User: The target is 1-acyl-sn-glycerol-3-phosphate acyltransferase, from Bacteria, and the binder is an 86-residue minibinder.
Target sequence: MADRAYRLANWAFRRVLTWFADWQVEGQEHVPPFGPLIVIANHLSNLDPPLLAVSIPRRLHFVAKRTLFRWGLGVFLRAYGAYPVDRDGADTPAMLWALRLLRQDGTLVVFPEGHRNPQRGMRRGQPGLALLALKAQAPILPVGITGTEHLGPLWRVAFPTGRLRVRIGQPFTLPHWEGKLAREQLQALTDMAMERVAQLLPPGYRGVYGGATAGKKGATGL
Starting binder, the first template: MLRLRESFNRYIVRYFRSYRRRLDRDEADARRFRRWVATLAAQFPGVDFDPDDPDAQRDYLRRNREFFRRLLSDEEYDELLRLYRR

A model of the two together, with the target as the first chain:
């Protein structure tokens, strides 16, 4: 049942994307074919989750703000693969759910910034990403999204316009770690992961990670 | 505490078990598994796992046999080795 809603919604959204938008995806060949996977991306718009779902050839699962799980929308979101989360602090049920999903070879999308930013420019990622990746021992797939910042209202899912680009980077892993990591170490690992996302984006989208290529000044720089 | 080779080996076991769960596995699935493991090896500096040489990859699995047999049954380990036959 859940997969039918996911497939139908994505089929419909693909039709809408091809009719109204200039949608292009790069790097689909980088997506690991099976096993647990954490997809991370910058977040510009409510359309980012379904855009990723039609761009990445895996069954994706999401977390979404608990307040969205109201009545009929809540039924749809659960069928699509979203799990309700509180964004104001530690959410132990969401972490346990995510770990169970990943243990079952599921794919979870995380927007480490914690909320969308239609002004472009990445904000600092939340350290929970690193904790999840270490506990699940799952690879991270960085993805850059551009063009959705002007598609703010949710009804735009029926009428997406503009040049929409999804760039899928090389997957990477965090090393196996025994013991506890301090918050500062978790933050540093999260920042390293988000720099991989920033490298997939034009400079105007990079925000606090704008120095992601500073030490690697163009191919001609020494 | 942090061992890059051990981490790589644990990922191999994890993805091999994921591969085994797939129904109707064929040669295309085996090729995807091998390619993914080779891609993963690039993330672990110092791991001697040549992405273009299946014999070297099989030899790696044999050199690390004691590790893999702690996590895999004899049948599972033999199946893993068979993925890297010529």
């Amino acid at each position: 049942m859940a997969d039918r809603a996911y497939r139908l919604a994505n089929w419909a959204f693909r039709r809408v994307l091809t009719w109204f938008a200039d949608w292009q995806v790069e790097g689909q060949e980088h997506v690991p074919p099976f096993g647990p996977l954490i997809v991370i991306a910058n977040h510009l718009s409510n359309l980012d989750p379904p855009l990723l779902a039609v761009s990445i050839p895996r069954r994706l699962h999401f977390v979404a703000k608990r307040t969205l799980f109201r009545w009929g929308l809540g039924v749809f979101l659960r069928a699509y693969g979203a799990y309700p989360v509180d964004r104001d602090g530690a959410d132990t049920p969401a972490m346990l759910w995510a770990l169970r999903l990943l243990r079952q070879d599921g794919t979870l999308v995380v927007f480490p910034e914690g909320h969308r930013n239609p002004q472009r420019g990445m904000r600092r990622g939340q350290p929970g990403l690193a904790l999840l990746a270490l506990k699940a021992q799952a690879p991270i797939l960085p993805v850059g999204i551009t063009g959705t910042e002007h598609l703010g209202p949710l009804w735009r899912v029926a009428f997406p316009t503009g040049r929409l680009r999804v760039r899928i980077g090389q997957p990477f892993t965090l090393p196996h770690w025994e013991g506890k990591l301090a918050r500062e170490q978790l933050q540093a690992l999260t920042d390293m992961a988000m720099e991989r996302v920033a490298q997939l984006l034009p400079p105007g989208y990079r925000g606090v990670y704008g120095g992601a290529t500073a030490g690697k000044k163009g191919a001609t720089g020494l | 505490m942090l061992r890059l080779r051990e981490s790589f080996n644990r990922y191999i076991v994890r993805y091999f078990r994921s591969y085994r769960r797939r129904l109707d596995r064929d040669e295309a699935d085996a090729r995807r598994f091998r390619r993914w493991v080779a891609t993963l090896a690039a993330q672990f500096p110092g791991v001697d796992f040549d992405p273009d040489d299946p014999d070297a990859q099989r030899d790696y699995l044999r050199r690390n046999r004691e590790f893999f047999r702690r996590l895999l049954s004899d049948e599972e380990y033999d199946e893993l080795l068979r993925l890297y036959r010529r």
Nothing here was tested at the bench: the structures and the effects on binding are all model predictions. First mutant: R14V + Q43I, with Arg14 in the binder's helix 1 and Gln43 in its helix 2. How does it do?

Expert: It underperforms the template in silico, so neither replacement is kept. In the template, Arg14 lies against the target's Pro36, hydrogen-bonds to the backbone of Leu102 and Arg103, and forms a salt bridge with Asp105. Gln43 packs against Phe172. The model finds no dependable placement for the mutant, so its new contacts can't be read. Valine has no charge to offer Asp105, which probably hurts, but the share due to Q43I is unknown.

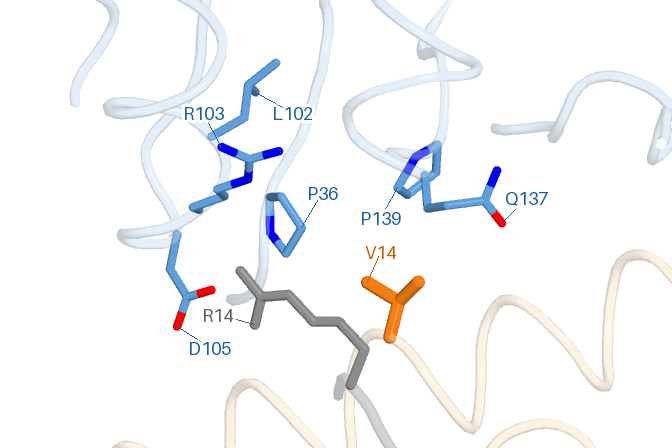
R14V, with the old side chain in gray, the new one in orange and target residues including Pro36, Leu102, Arg103 and Asp105 in blue. In every panel, a dashed line is a polar contact in that particular model; only those that persist from model to model count as bonds in the text.

User: Next, M1Y + S18H + D29F on the same template. Met1 is in the N-terminal loop, Ser18 in helix 1 and Asp29 in helix 2.

Expert: Predicted binding is much weaker, and the template stands. Ser18 had hydrogen bonds to the backbone of the target's Gly35 and to Asp105, whereas Met1 and Asp29 only grazed Glu178 and Phe34. The mutant has no reliable modelled pose. Histidine is much bulkier than serine and may fit poorly there, but the three replacements can't be separated.

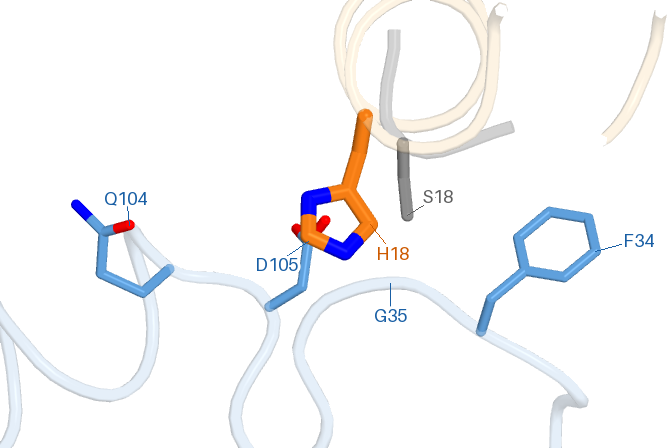
S18H, laid onto the earlier design's pose, near the target's Phe34, Gly35, Gln104 and Asp105.

User: What about Y19L alone, in helix 1?

Expert: The prediction puts it level with the template, which is left unchanged. Tyr19 packs against the target's Phe34, and Leu19 does the same. Arg14 loses its hydrogen bond to the backbone of Arg103, at no visible cost. Both side chains are large and largely nonpolar, which may be what Phe34 needs from this position.

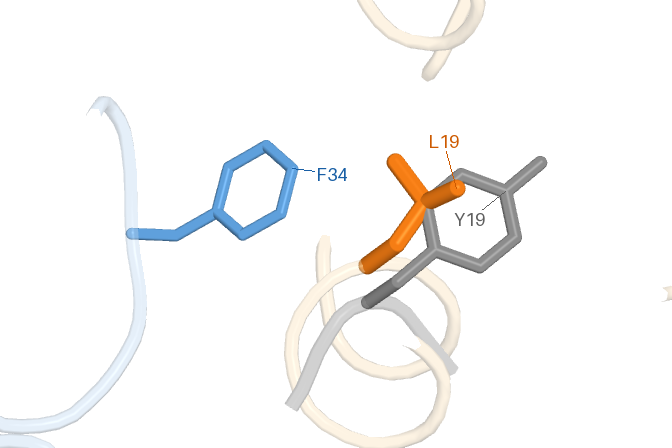
Y19L beside the target's Phe34.

User: And Y11R + D29I? Tyr11 is in helix 1, Asp29 in helix 2.

Expert: This mutant comes out far behind in the prediction, and both replacements are dropped. Tyr11 packs on the target's Gln137 and Thr173 and hydrogen-bonds to the backbone of Leu174; Asp29 hardly meets Phe34. With arginine and isoleucine there, the model can't place the binder with confidence. Losing the aromatic ring at position 11 is a likely reason, though D29I could contribute.

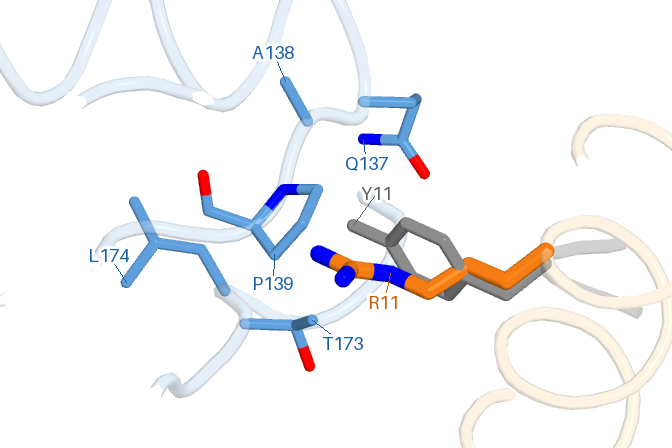
Y11R, laid onto the earlier design's pose, with the target's Gln137, Ala138, Pro139, Thr173 and Leu174.

User: Now R10G + R32W + W36F. Residue 10 is in helix 1, the other two in helix 2.

Expert: It outperforms the template in silico, so all three replacements carry forward in a new template. Arg32 packed on the target's Pro33; Trp32 covers both Pro32 and Pro33. Trp36 touched Pro32, Pro33, Pro139 and Pro171, while the smaller Phe36 keeps only Pro139. Gly10 gives up a faint contact with His176, and Arg14 loses its hydrogen bond to the backbone of Arg103. A broad aromatic ring suits a proline surface, so Trp32 may help, but the gain belongs to the set.

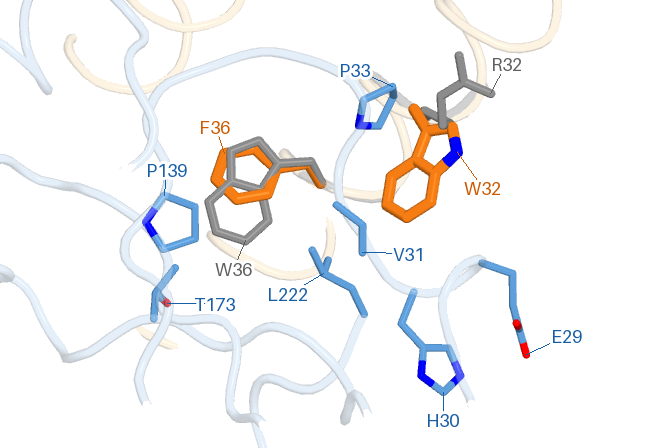
R32W and W36F, with the old binder laid onto the new pose, near target residues including Pro33, Pro139 and Thr173.

User: On that template, L4F + R14A, both in helix 1?

Expert: This mutant is expected to be a weaker binder, and the template stays. Arg14 now packs on the target's Pro36 and hydrogen-bonds to the backbone of Leu102 and Ala136; Ala14 reaches nothing. Residue 4 has no steady target contact as either leucine or phenylalanine. Phe33 gains packing on Phe34, which evidently doesn't compensate. The loss of arginine's long, polar side chain is the likelier cause, though L4F isn't ruled out.

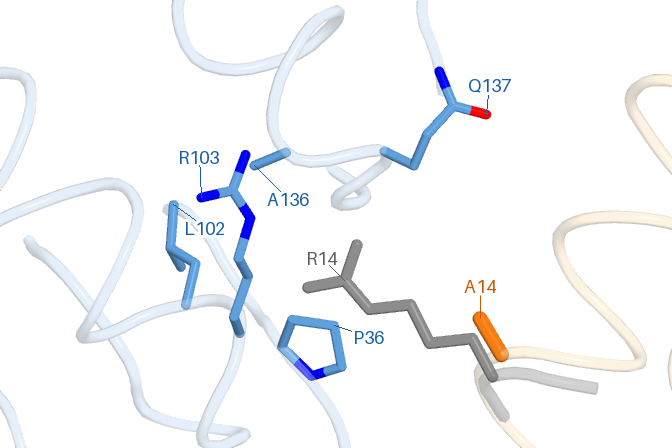
R14A, with the target's Pro36, Leu102, Arg103, Ala136 and Gln137.

User: Y11A + Y15Q + D29F, with the two tyrosines in helix 1 and Asp29 in helix 2?

Expert: The prediction is for far weaker binding, and none of the three is retained. Tyr11 packs on the target's Gln137. Tyr15 packs on Gly35, Pro36 and Pro139 and hydrogen-bonds to the backbone of Pro36. Asp29 only skims Phe34. The mutant's placement is too uncertain to read. Two aromatic rings disappear at once, a plausible reason, but the blame can't be divided.

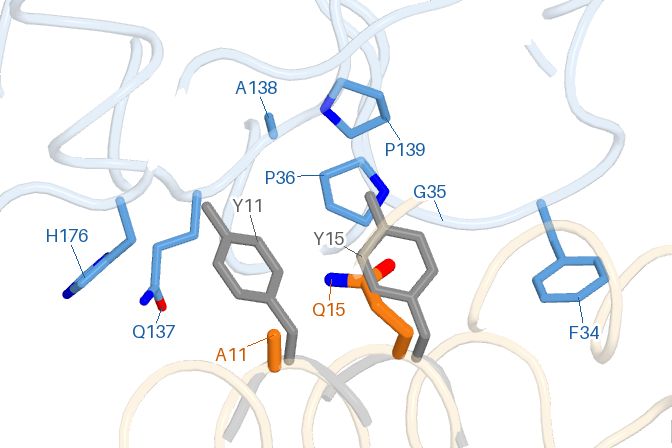
Y11A and Y15Q, laid onto the earlier design's pose, near target residues including Phe34, Pro36, Gln137 and Pro139.

User: F33P, a single replacement in helix 2?

Expert: It falls behind the template in the prediction and is not adopted. Phe33 barely met the target's Phe34, while the binder's Pro33 packs on both Pro33 and Phe34 of the target. Ser18 also gains Phe34, and Phe44 gains Thr173. Yet the whole pose shifts and Trp32 loses the target's Pro33. Proline tends to disrupt helices, which may explain why added contacts don't help.

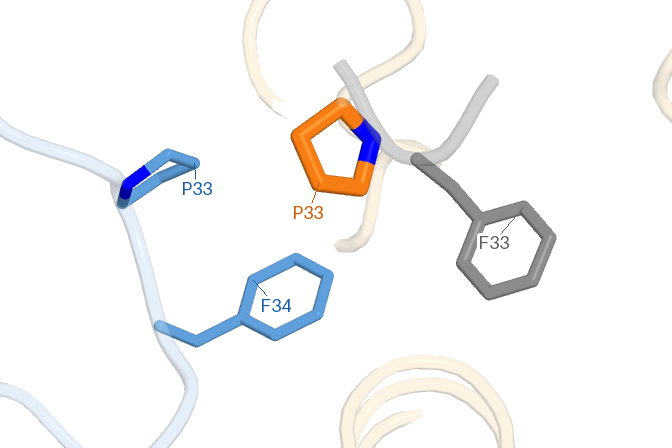
F33P in the binder, beside the target's Pro33 and Phe34.

User: Y19Q, in helix 1?

Expert: Binding is predicted to weaken greatly, so Tyr19 stays. It packs on the target's Phe34, and with glutamine the model no longer settles on a trustworthy pose. Glutamine is more polar than tyrosine or leucine, and so probably a poorer partner for Phe34. That agrees with Y19L, which made no difference on the earlier template.

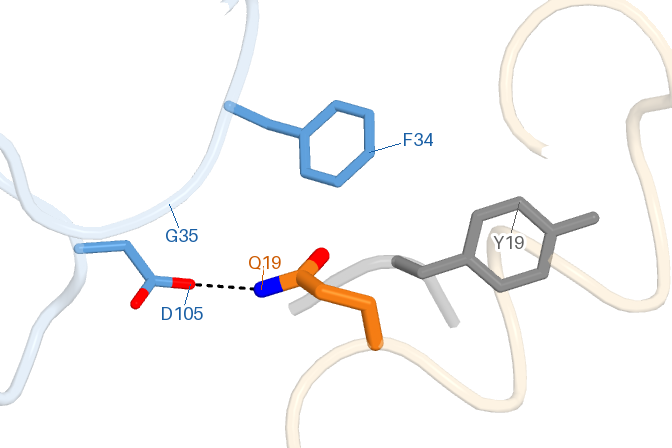
Y19Q, with the target's Phe34, Gly35 and Asp105.

User: L4F + R14K + Q43V, the first two in helix 1 and the third in helix 2?

Expert: This one is expected to be a much weaker binder, and the template is unchanged. Arg14 packs on the target's Pro36 and hydrogen-bonds to the backbone of Leu102 and Ala136. Gln43 only brushes Thr173, and Leu4 has no steady contact. The mutant's own contacts are unreadable. Lysine keeps the positive charge but has fewer hydrogen-bonding groups than arginine, so charge alone may not be enough; the other replacements leave that open.

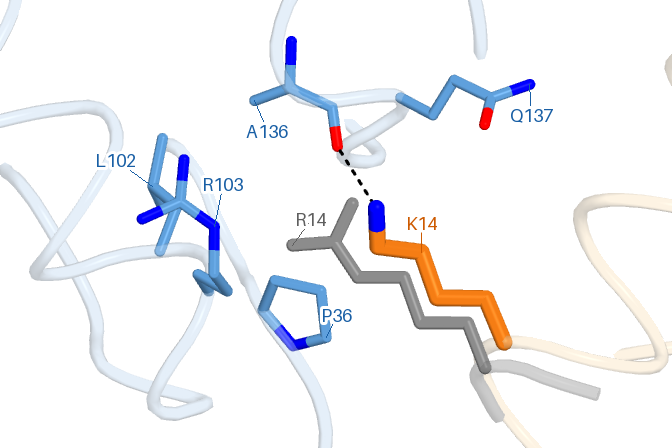
R14K, near the target's Pro36, Leu102, Arg103, Ala136 and Gln137.

User: R3V + Y11R, with Arg3 in the N-terminal loop and Tyr11 in helix 1?

Expert: It trails the template by a wide margin in silico, and both replacements are discarded. Arg3 forms a salt bridge with the target's Glu178, and Tyr11 packs on Gln137. No firm pose emerges for the mutant. Valine can't pair with Glu178's charge, and arginine lacks tyrosine's ring; either loss could matter, and this pair doesn't say which dominates.

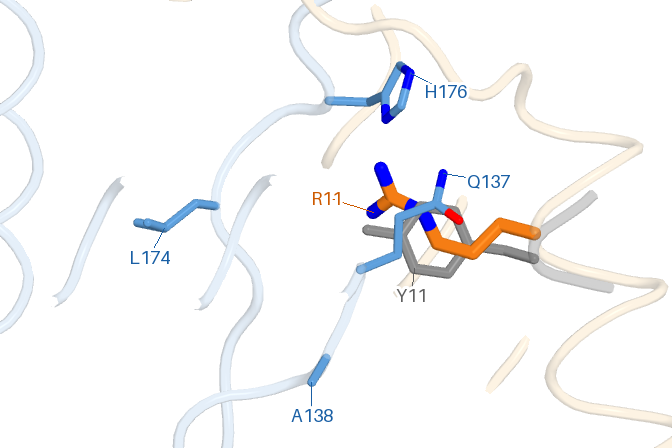
Y11R, laid onto the earlier design's pose, with the target's Gln137, Ala138, Leu174 and His176.

User: D29I + Q43S, both in helix 2?

Expert: Predicted binding is essentially unchanged, so the template keeps Asp29 and Gln43. Ile29 packs on the target's Pro33 and Phe34, where Asp29 barely met Phe34. Ser43 packs on Thr173 and hydrogen-bonds to both its backbone and its side chain, where Gln43 had only a light touch. Ser18 and Phe33 also gain Phe34. The contacts don't explain why so many additions bring no predicted benefit.

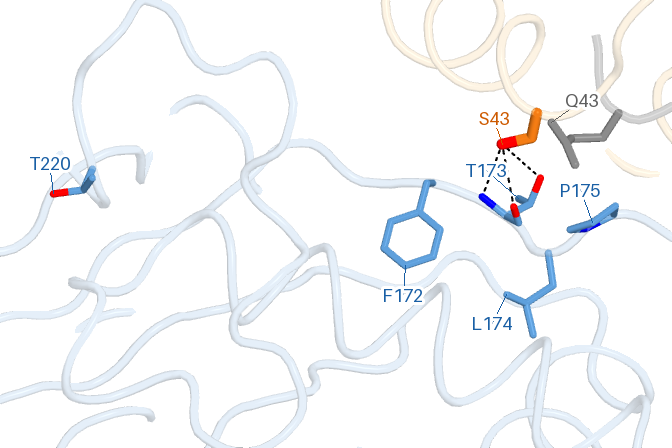
Q43S, near target residues including Phe172, Thr173, Leu174 and Pro175.

User: S7T + G10R + W32R, the first two in helix 1, the third in helix 2?

Expert: The mutant comes out behind in the prediction, and the template stays. Arg32 packs on the target's Pro33 only, whereas Trp32 covers Pro32 too. Thr7 just touches His176, on which Ser7 packs. Arg10 barely reaches Gln137. Ser18 gains a hydrogen bond to the backbone of Gly35, and Phe33 packs on Phe34. Less aromatic cover over the prolines is a reasonable explanation, but S7T and G10R may share in the loss.

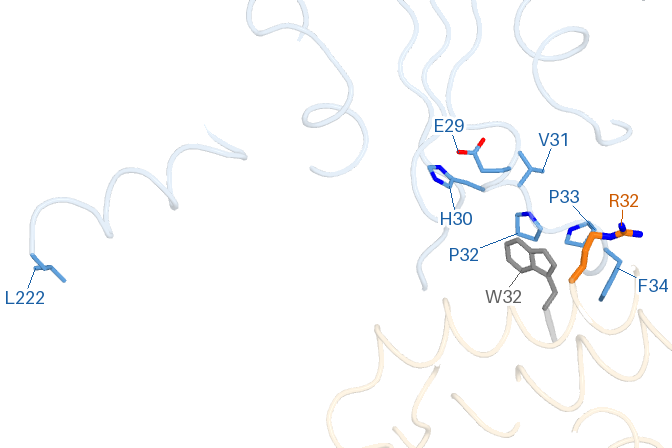
W32R, with target residues including His30, Val31, Pro32, Pro33 and Phe34.

User: D29M + L40T, both in helix 2?

Expert: Binding is predicted to strengthen, and both replacements enter the new template. Met29 packs on the target's Phe34, which Asp29 barely met. Thr40 still packs on Thr173, as Leu40 did. Leu4 gains Trp177, Tyr11 a hydrogen bond to the backbone of Leu174, and Gln43 one to Thr173. Tyr15 loses its hydrogen bond to the backbone of Pro36 and its packing on Pro139. Methionine's nonpolar chain probably suits Phe34 better than a charged aspartate, though L40T shares any credit.

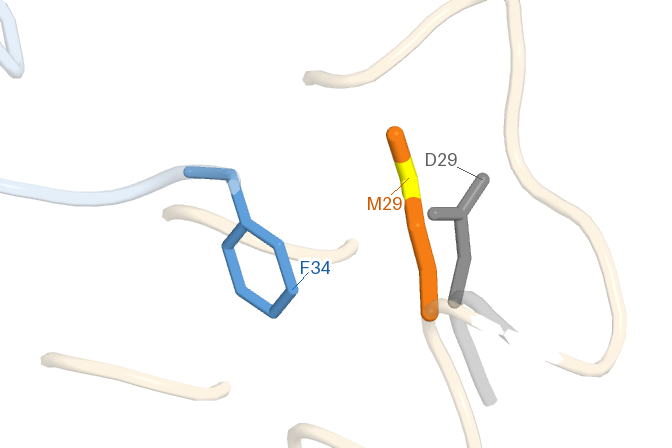
D29M beside the target's Phe34.

User: M29T on that template?

Expert: It falls far short of the template in the prediction, and Met29 remains. Met29 packs on the target's Phe34; with threonine, the model offers no dependable pose. Threonine is shorter and more polar, so it probably covers Phe34 less well. That doesn't fully explain the size of the drop, since earlier templates managed with Asp29 barely touching Phe34.

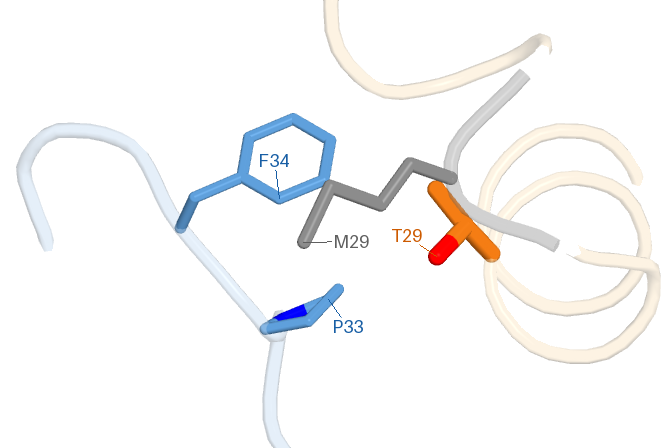
M29T, near the target's Pro33 and Phe34.

User: F44Y, in the loop after helix 2?

Expert: This mutant is expected to be a stronger binder, and Tyr44 joins the template. Phe44 packs on the target's Pro175; Tyr44 keeps that and adds a hydrogen bond to Thr173. Met1 gains a backbone-to-backbone hydrogen bond with Glu178, and Leu2 packs on Pro175 and Trp177. In exchange, Leu4 loses Trp177, Trp32 loses His30 and Thr40 loses Thr173. Tyrosine keeps phenylalanine's ring and adds a polar hydroxyl, a likely source of the gain.

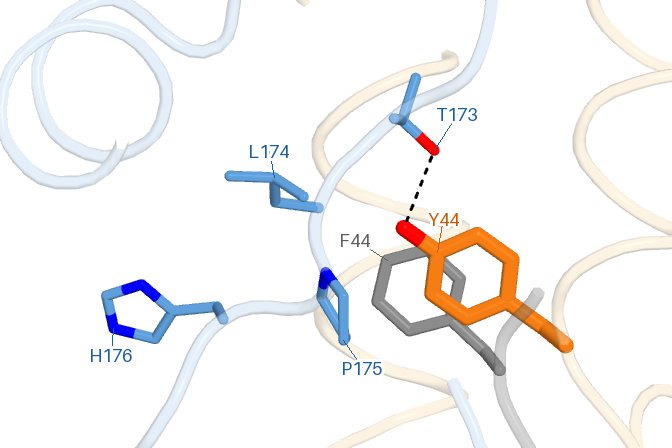
F44Y, with the target's Thr173, Leu174, Pro175 and His176.

User: Y11Q, in helix 1?

Expert: Predicted binding is far weaker, so Tyr11 stays. It packs on the target's Gln137, Thr173 and Leu174 and hydrogen-bonds to the backbone of Leu174. With glutamine, the modelled placement is no longer reliable. Glutamine is polar but has no aromatic ring, which suggests that the ring matters here. As a single replacement, this drop belongs to position 11 alone.

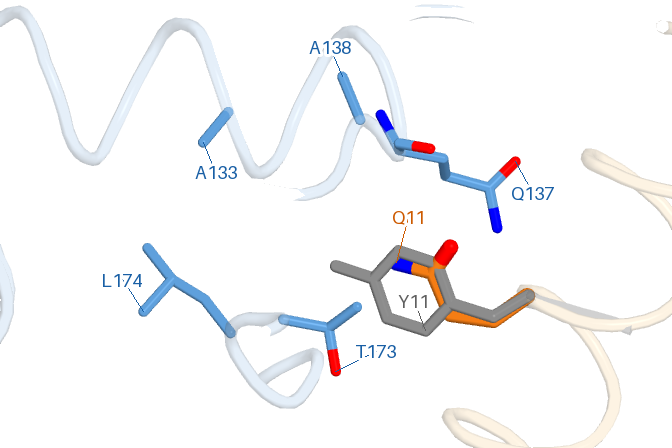
Y11Q, laid onto the earlier design's pose, near target residues including Ala133, Gln137, Thr173 and Leu174.

User: Which design is the overall best?

Expert: The template with F44Y. It carries R10G + D29M + R32W + W36F + L40T + F44Y and is predicted to bind far more strongly than the starting design.
Final sequence: MLRLRESFNGYIVRYFRSYRRRLDRDEAMARWFRRFVATTAAQYPGVDFDPDDPDAQRDYLRRNREFFRRLLSDEEYDELLRLYRR

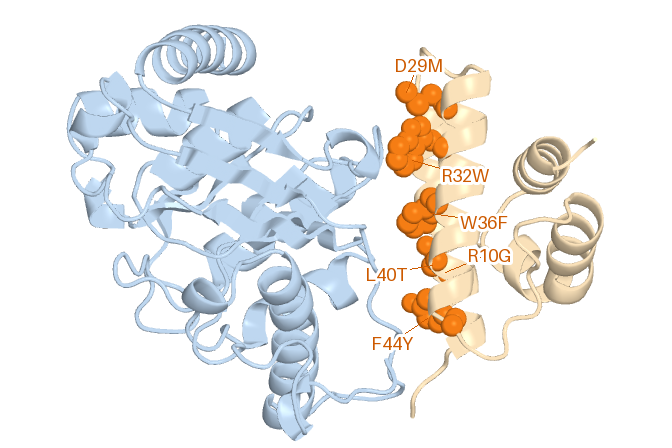
The whole final complex, with the target in pale blue, the binder in pale orange and the side chains that differ from the start as orange spheres.

User: So what does this target want from a binder?

Expert: The predictions favor an aromatic anchor in helix 1. Tyr11 sits against the target's Gln137, Thr173 and Leu174, and every mutant that replaces it is far weaker in silico, including Y11Q alone. Position 19 needs a large, largely nonpolar side chain against Phe34: tyrosine or leucine serves, glutamine does not.

Arginine looks best at position 14, near Pro36, Leu102 and Asp105. Valine, alanine and lysine all appear in weaker mutants, though always with other replacements. Tyr15, Ser18 and Arg3 also look worth keeping, on similarly mixed evidence.

In helix 2, Trp32 suits the target's proline-rich loop, and Met29 suits Phe34. Both arrived with other replacements, but M29T alone is sharply worse. Isoleucine at 29 is unclear, its results depending on what accompanies it. At position 43, near Thr173, a polar side chain seems the safer choice: serine holds level alongside D29I, while isoleucine and valine occur only in weaker mutants. In the loop that follows, Tyr44 pairs a ring for Pro175 with a hydrogen bond to Thr173.

What to avoid is trading the helix 1 tyrosines for polar or small residues, or putting proline at position 33. Nor is adding contacts enough: F33P gains several and is still predicted to bind more weakly.